Side-chain changes in a minibinder against a Streptomyces isomerase

The target was an isomerase from Streptomyces, possibly a single domain of it, with this sequence: MSDITTTVTQYLALWNETDADKRAAGIAELFAPDAPYIDPLAAVEGHEGFGAVVAGAQEQFKGLSFELHGTVDTHHNLARFQWGLVTAPGTEPVAIGFDVLVTGDDGRIKGVYGFLDKVPGA

The site was a largely nonpolar surface formed by strand residues, the end of a helix, neighboring loops and the C-terminal tail. The starting binder was a helical protein of 67 residues: LKLTLRGFLMLYRIYIGALVAIDPGINTEADFQKIAEELFDKYELTEKERKISREDTKKLYEWFKSQ

The binder's first helix lay across the site, with Met10, Leu11, Ile14, Tyr15 and Ala18 against the target and Arg13 hydrogen-bonded to the tail's backbone. From its second helix, Lys42 and Tyr43 hydrogen-bonded to target Gln60, and from its third, Leu60, Trp63 and Phe64 gathered around target Pro120.

Each round made substitutions in the best binder so far, called the reference. All structures and effects on binding described here were computed, and none was tested by experiment.

1. Arg13→Tyr/Tyr15→Ser was predicted to be severely damaging. Arg13 had hydrogen-bonded to the backbone of target Pro120 and Gly121, whereas tyrosine only rested against Val119 and Pro120. Ser15 made a hydrogen bond to target Gln60 but gave up the old ring's packing against Gln60 and Phe61. Binder Leu11 now reached Phe61, apparently too little compensation, and the starting design remained the reference.

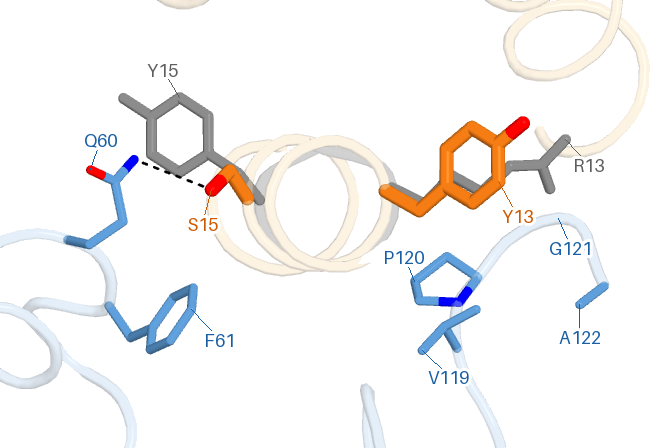
Arg13→Tyr/Tyr15→Ser, with old side chains in gray, new ones in orange, and target Gln60, Phe61 and Val119 through Ala122 in blue. Each close-up shows one of several predicted models, with close polar atoms joined by dashes; the discussion ignores those that don't recur across predictions.

2. Tyr15→Asp/Ala21→Ile was predicted to be strongly deleterious, and the binder could not be placed reliably. Aspartate put a charge where a ring had covered target Gln60 and Phe61, a plausible cost beside a nonpolar surface. Isoleucine also added bulk where Ala21 had only grazed target Thr87, so either substitution may have been responsible.

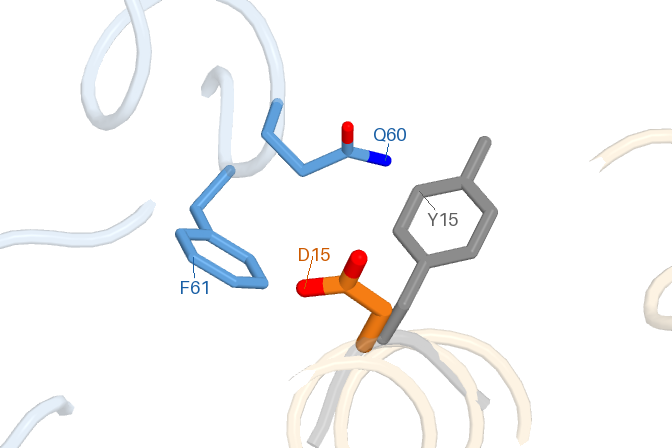
Tyr15→Asp, laid onto the earlier design's pose beside target Gln60 and Phe61.

3. The prediction for Leu11→Trp/Gly17→Phe was a very harmful effect. Trp11 kept leucine's contact with target Leu41 and added packing and a hydrogen bond at Gln60, while Phe17 met target Pro120, which glycine had scarcely reached. However, binder Lys42 lost its bond to Gln60, and binder Phe64 left Pro120. The large rings may have displaced existing partners more than they extended the interface.

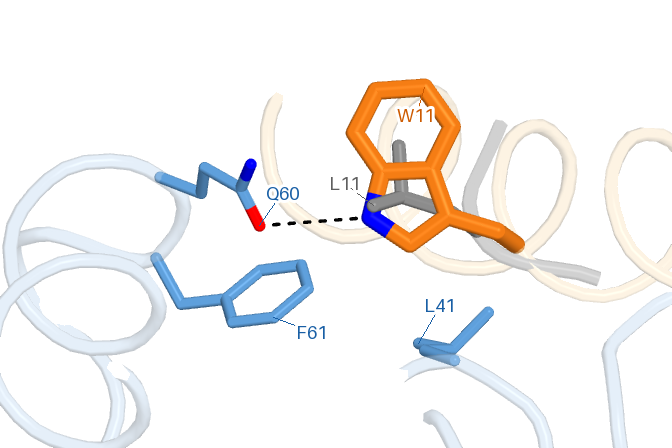
Leu11→Trp with target Leu41, Gln60 and Phe61.

4. Tyr43→Trp/Trp63→Ile was expected to be highly damaging. The hydrogen bond from Tyr43 to target Gln60 disappeared, and the indole found no lasting contact. Ile63 still touched target Gly121 but no longer covered Pro120. Proline packs well against a flat aromatic face, which isoleucine cannot offer, so both substitutions probably removed something useful.

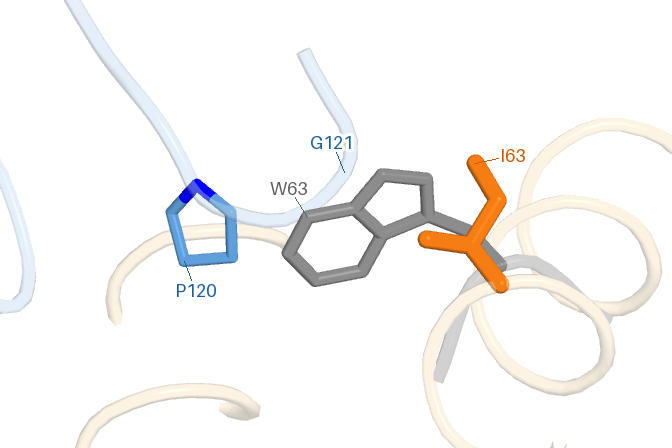
Trp63→Ile beside target Pro120 and Gly121.

5. Gly7→Ala/Leu60→Phe was predicted to be advantageous, and this design became the reference. Alanine's methyl group settled against target Leu41, where glycine had made almost no contact, and alanine also generally stabilizes a helix. Phe60 covered target Gly121 as well as the Pro120 that leucine had touched. These gains seemingly outweighed the loss of packing by binder Arg13 on Gly121 and binder Phe64 on Pro120, though the credit could not be divided between the substitutions.

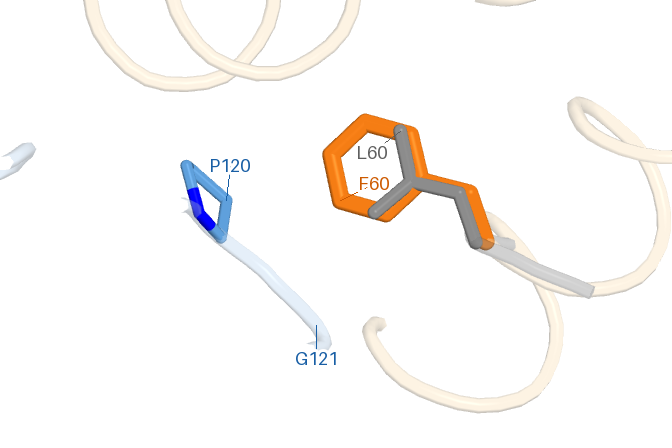
Leu60→Phe with target Pro120 and Gly121.

6. Against the new reference, Leu3→Tyr/Ala7→Leu was predicted to be very harmful. Leu3 had lain against target Leu41, but tyrosine made no consistent contact, and Leu7 met target Pro40 instead of Leu41. Binder Met10 shifted from Pro40 to target Val119, while binder Ile22 and Tyr43 lost their respective interactions with target Leu64 and Gln60. Such distant changes suggested that the added bulk had altered how the binder sat.

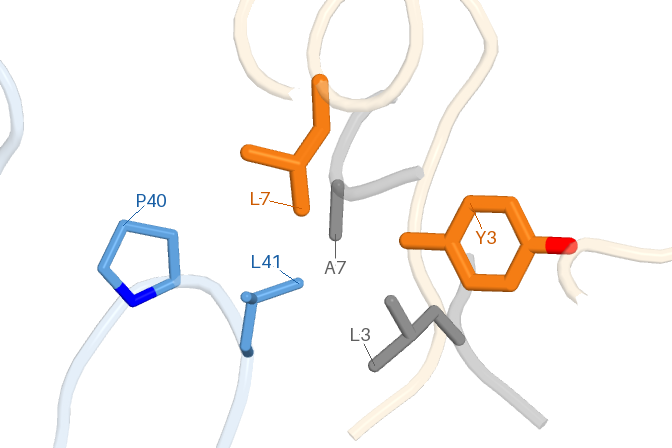
Leu3→Tyr/Ala7→Leu near target Pro40 and Leu41.

7. Modeling found Arg13→Ser/Ala18→Ile severely deleterious, with no trustworthy binding arrangement. Serine was probably too short to reproduce arginine's hydrogen bonds to the target's tail. Isoleucine introduced a branched side chain where alanine had fitted against target Leu64, and may have crowded that spot. Neither explanation could be checked against new contacts.

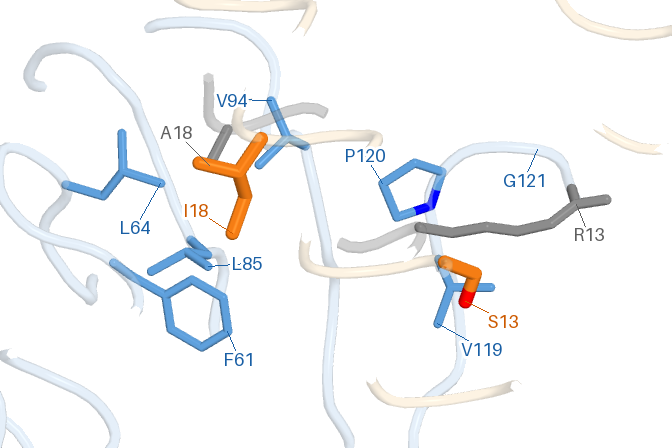
Arg13→Ser/Ala18→Ile amid target Phe61, Leu64, Leu85, Val94 and Val119 through Gly121.

8. Tyr15→Trp/Phe60→Met was predicted to be strongly damaging. Trp15 lay against target Gln60 and Phe61 just as tyrosine had, while Met60 kept target Pro120 but gave up Gly121. Elsewhere, binder Ile22 came away from target Leu64, and binder Tyr43 lost its hydrogen bond to Gln60. The larger indole may have disturbed its neighbors, and flexible methionine may have covered the tail less well than a ring.

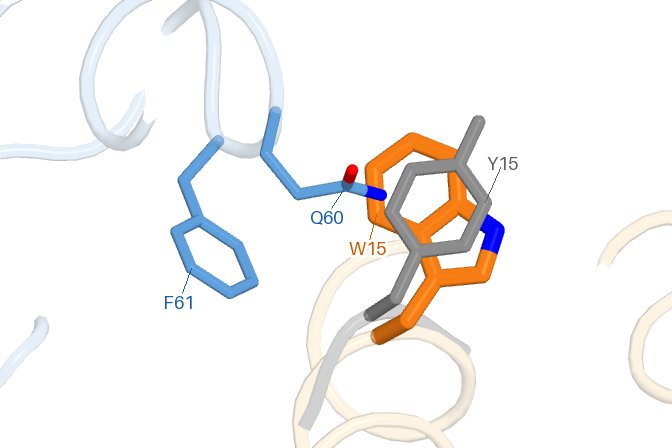
Tyr15→Trp next to target Gln60 and Phe61.

9. Ala21→Lys/Ile22→Arg was predicted to be beneficial, and both substitutions were carried into the reference. Lys21 lay along target Thr87 and Val94, which alanine had only brushed. Arg22 exchanged isoleucine's contact with target Leu64 for packing on Thr87 and a hydrogen bond to the Lys62 backbone. Long charged side chains can pack through their methylene groups while their tips stay solvated or hydrogen-bond, which probably suited this edge of the site. Other contacts adjusted: binder Ala18 gained target Val94, binder Leu11 and Tyr43 replaced Tyr15 in packing against target Gln60, and binder Ile14 left target Leu116.

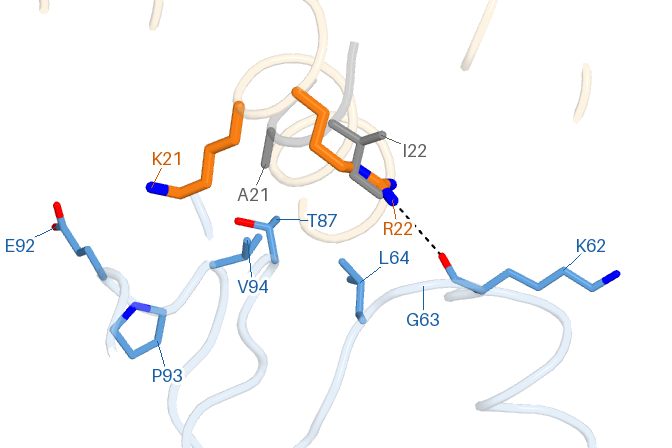
Ala21→Lys/Ile22→Arg with target Lys62 through Leu64, Thr87 and Glu92 through Val94.

10. Ala7→Ile/Ile14→Phe was computed to be very harmful, and no convincing complex emerged. Ile14 had occupied the middle of the interface, against target Phe61, Ala95 and Val119, and Ala7 had sat against target Leu41. Both replacements were hydrophobic but larger, so a poor steric fit at one or both positions was the likeliest explanation.

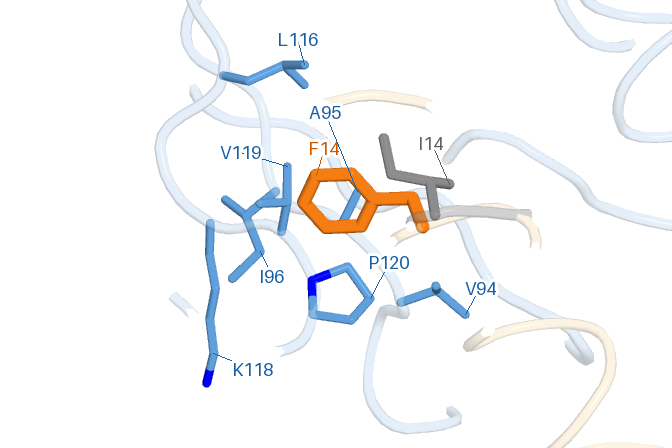
Ile14→Phe, superimposed on the earlier design's pose among target Val94 through Ile96, Leu116 and Lys118 through Pro120.

11. Met10→Phe/Phe60→Tyr was predicted to be deleterious. Phe10 preserved methionine's contacts with target Pro40 and Leu116 and added Val119. Tyr60 stayed on target Pro120 but lost Gly121, and binder Ala18 parted from target Val94. The added hydroxyl or the stiffer side chain at position 10 may have cost more than the new contact returned.

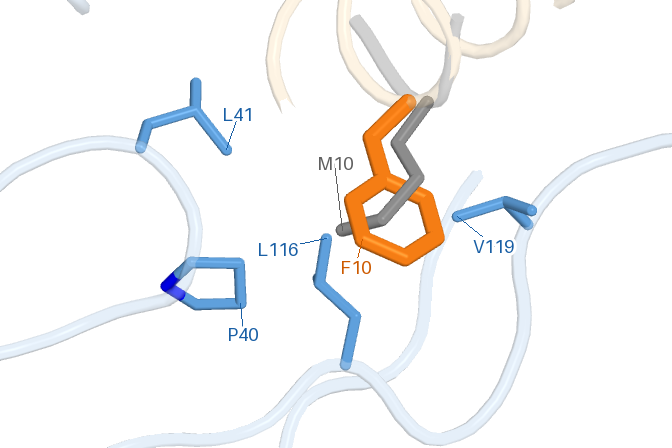
Met10→Phe with target Pro40, Leu41, Leu116 and Val119.

12. A severely damaging effect was predicted for Ala7→Ser/Lys21→Asn. Ser7 traded packing on target Leu41 for a hydrogen bond to the Pro40 backbone, and the shorter Asn21 reached target Thr87 but not Val94. Contacts shifted along the helix, with some gains, but binder Tyr15 lost target Phe61 and binder Ala18 lost Val94. A polar group must shed water to bond at an interface, which may explain why the new bond did not repay the lost packing.

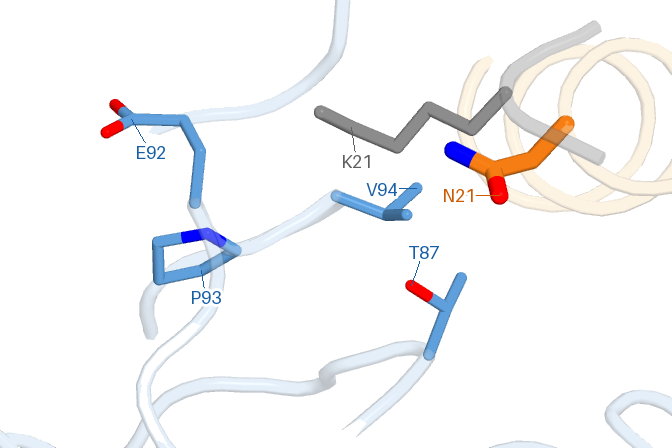
Lys21→Asn beside target Thr87, Glu92, Pro93 and Val94.

13. Ala18→Phe/Trp63→Arg was expected to be highly deleterious. Phe18 kept alanine's contacts with target Leu64 and Val94 and spread onto Lys62, Gly63 and Thr87. At the target's tail, Arg63 retained Gly121 but lost Pro120, and binder Arg13 lost its hydrogen bond to that proline's backbone. A looser hold on the tail was a likely cause, although the phenylalanine might also have been too large despite its extra contacts.

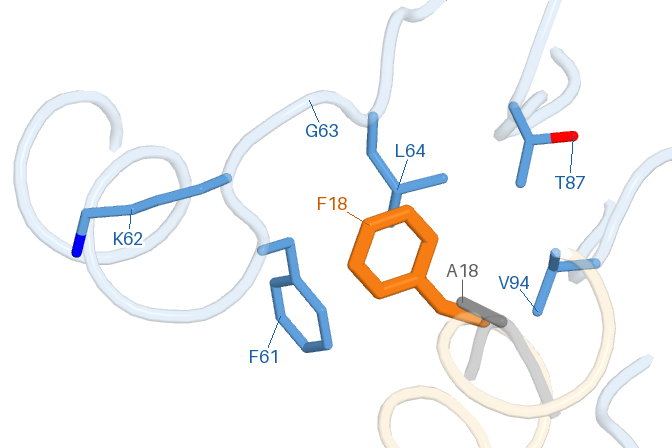
Ala18→Phe among target Phe61 through Leu64, Thr87 and Val94.

14. Arg13→Val/Tyr43→Trp was predicted to be very harmful, leaving the binder's position uncertain. Valine's side chain could not replace arginine's hydrogen bonds to target Pro120 and Gly121, and tryptophan had already failed to hold target Gln60 in round 4. The pair probably removed polar anchors from separate parts of the site.

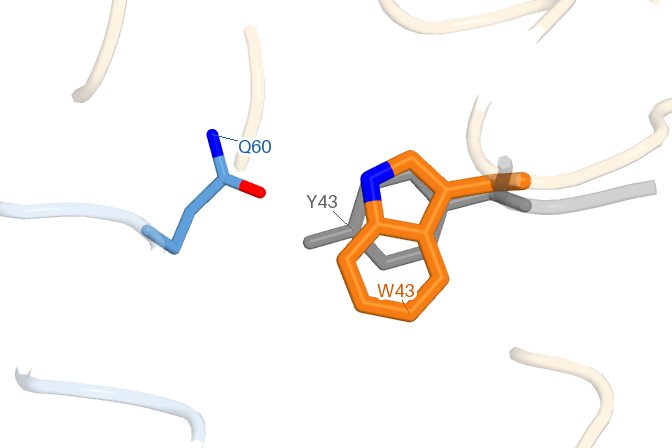
Tyr43→Trp, laid onto the earlier design's pose near target Gln60.

15. Leu3→Phe/Met10→Gln came out as damaging in the prediction. Phe3 packed against target Leu41, which Leu3 only skimmed in this reference, while binder Ala7 moved from Leu41 to target Pro40. Gln10 kept target Leu116 and gained Val119 but lost Pro40, and binder Leu11 and Tyr43 stopped packing against target Gln60. Glutamine has about methionine's length, but its amide was presumably less suited to these nonpolar neighbors.

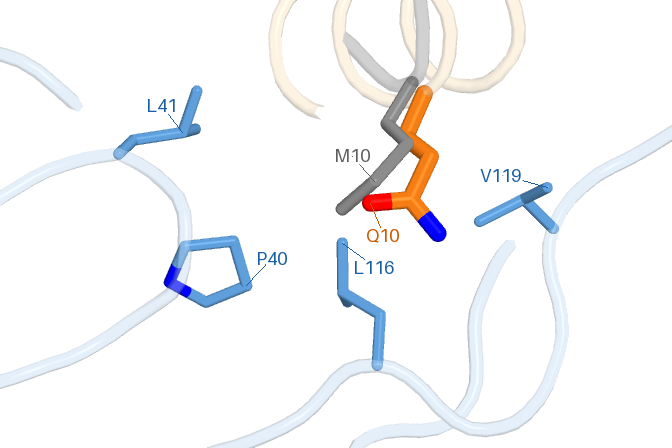
Met10→Gln with target Pro40, Leu41, Leu116 and Val119.

16. Ala7→Trp/Phe60→Val was predicted to be strongly deleterious. Like leucine in round 6, Trp7 met target Pro40 instead of Leu41, and binder Met10 lost Pro40, again suggesting that there was little room at position 7. Val60 made no persistent contact where phenylalanine had covered target Pro120 and Gly121, probably because it was too short.

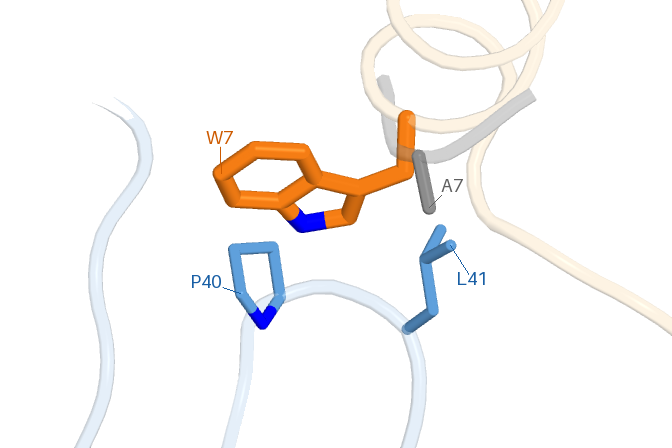
Ala7→Trp beside target Pro40 and Leu41.

17. The modeled effect of Met10→Gln/Ala18→Leu was harmful. Gln10 again held target Leu116 and lost Pro40. Leu18 stayed on target Leu64 but exchanged Val94 for Phe61, which binder Leu11 now also touched. The repeated result with glutamine supported a preference for methionine, although that substitution was never tested alone.

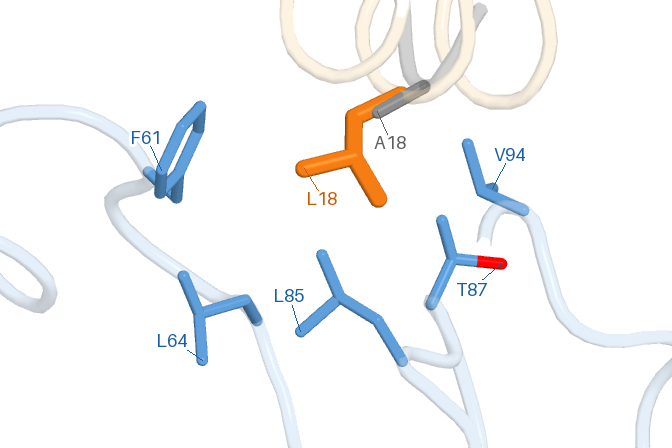
Ala18→Leu amid target Phe61, Leu64, Leu85, Thr87 and Val94.

18. Arg13→Tyr/Leu39→Thr was predicted to be severely damaging, and no dependable pose was obtained. Tyrosine removed the guanidinium group that had bonded to the target's tail. Leu39 had hardly touched target Gln60, so any cost of threonine may have come through the binder's own fold, since it is less hydrophobic and less favorable in a helix.

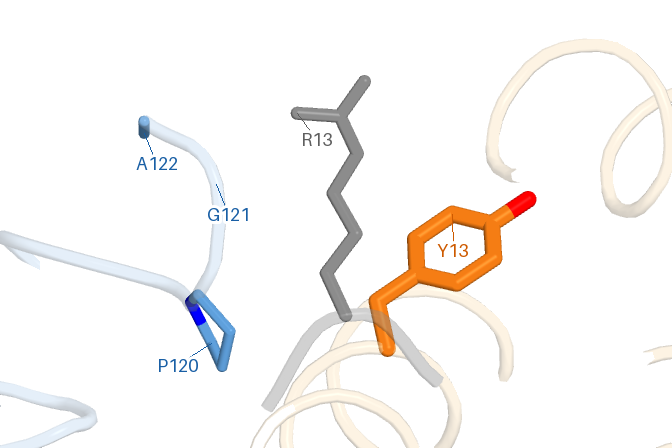
Arg13→Tyr near target Pro120, Gly121 and Ala122.

The best design was the reference from round 9, carrying Gly7→Ala/Ala21→Lys/Ile22→Arg/Leu60→Phe. Together these substitutions were predicted to be highly advantageous relative to the start, and the interface was modeled with confidence. Its sequence was: LKLTLRAFLMLYRIYIGALVKRDPGINTEADFQKIAEELFDKYELTEKERKISREDTKKFYEWFKSQ

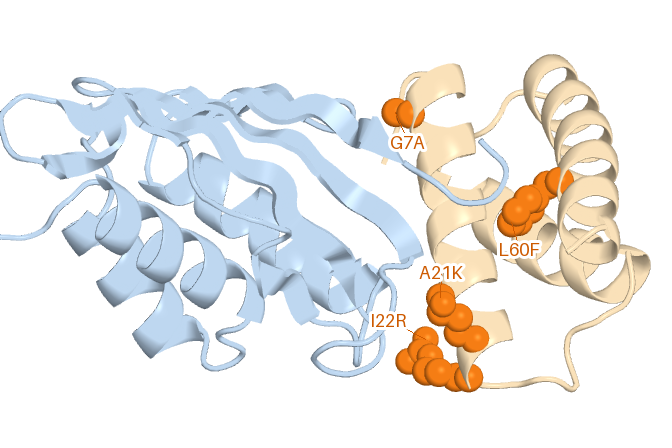
The whole final complex, with the target in pale blue, the binder in pale orange and side chains that differ from the start as orange spheres.

The predictions favored a binder whose first helix fitted the target's nonpolar surface closely. That meant a small Ala7 and an aliphatic Leu11 on target Leu41, a flexible nonpolar Met10 between target Pro40 and Leu116, and Ile14 against target Phe61, Ala95 and Val119. Binder Tyr15 supplied a ring for Phe61, and a compact Ala18 met target Leu64 and Val94. At the helix's end, the long Lys21 and Arg22 were favored as a pair, reaching target Thr87, Val94 and the Lys62 backbone. The target's Pro120 and Gly121 were best served by the aromatic faces of binder Phe60 and Trp63 and by hydrogen bonds from binder Arg13, and its Gln60 by hydrogen bonds with binder Lys42 and Tyr43.

The predictions disfavored designs that replaced binder Arg13 or Tyr43, removed the rings at positions 15, 60 or 63, put polar groups at 7 or 10, or enlarged Ala7, Leu11, Ile14, Tyr15 or Ala18. Because substitutions always came in pairs, each preference remained an inference. Bulkier side chains often gained contacts in designs that fared worse, so the predictions favored added contact only where the rest of the fit largely survived.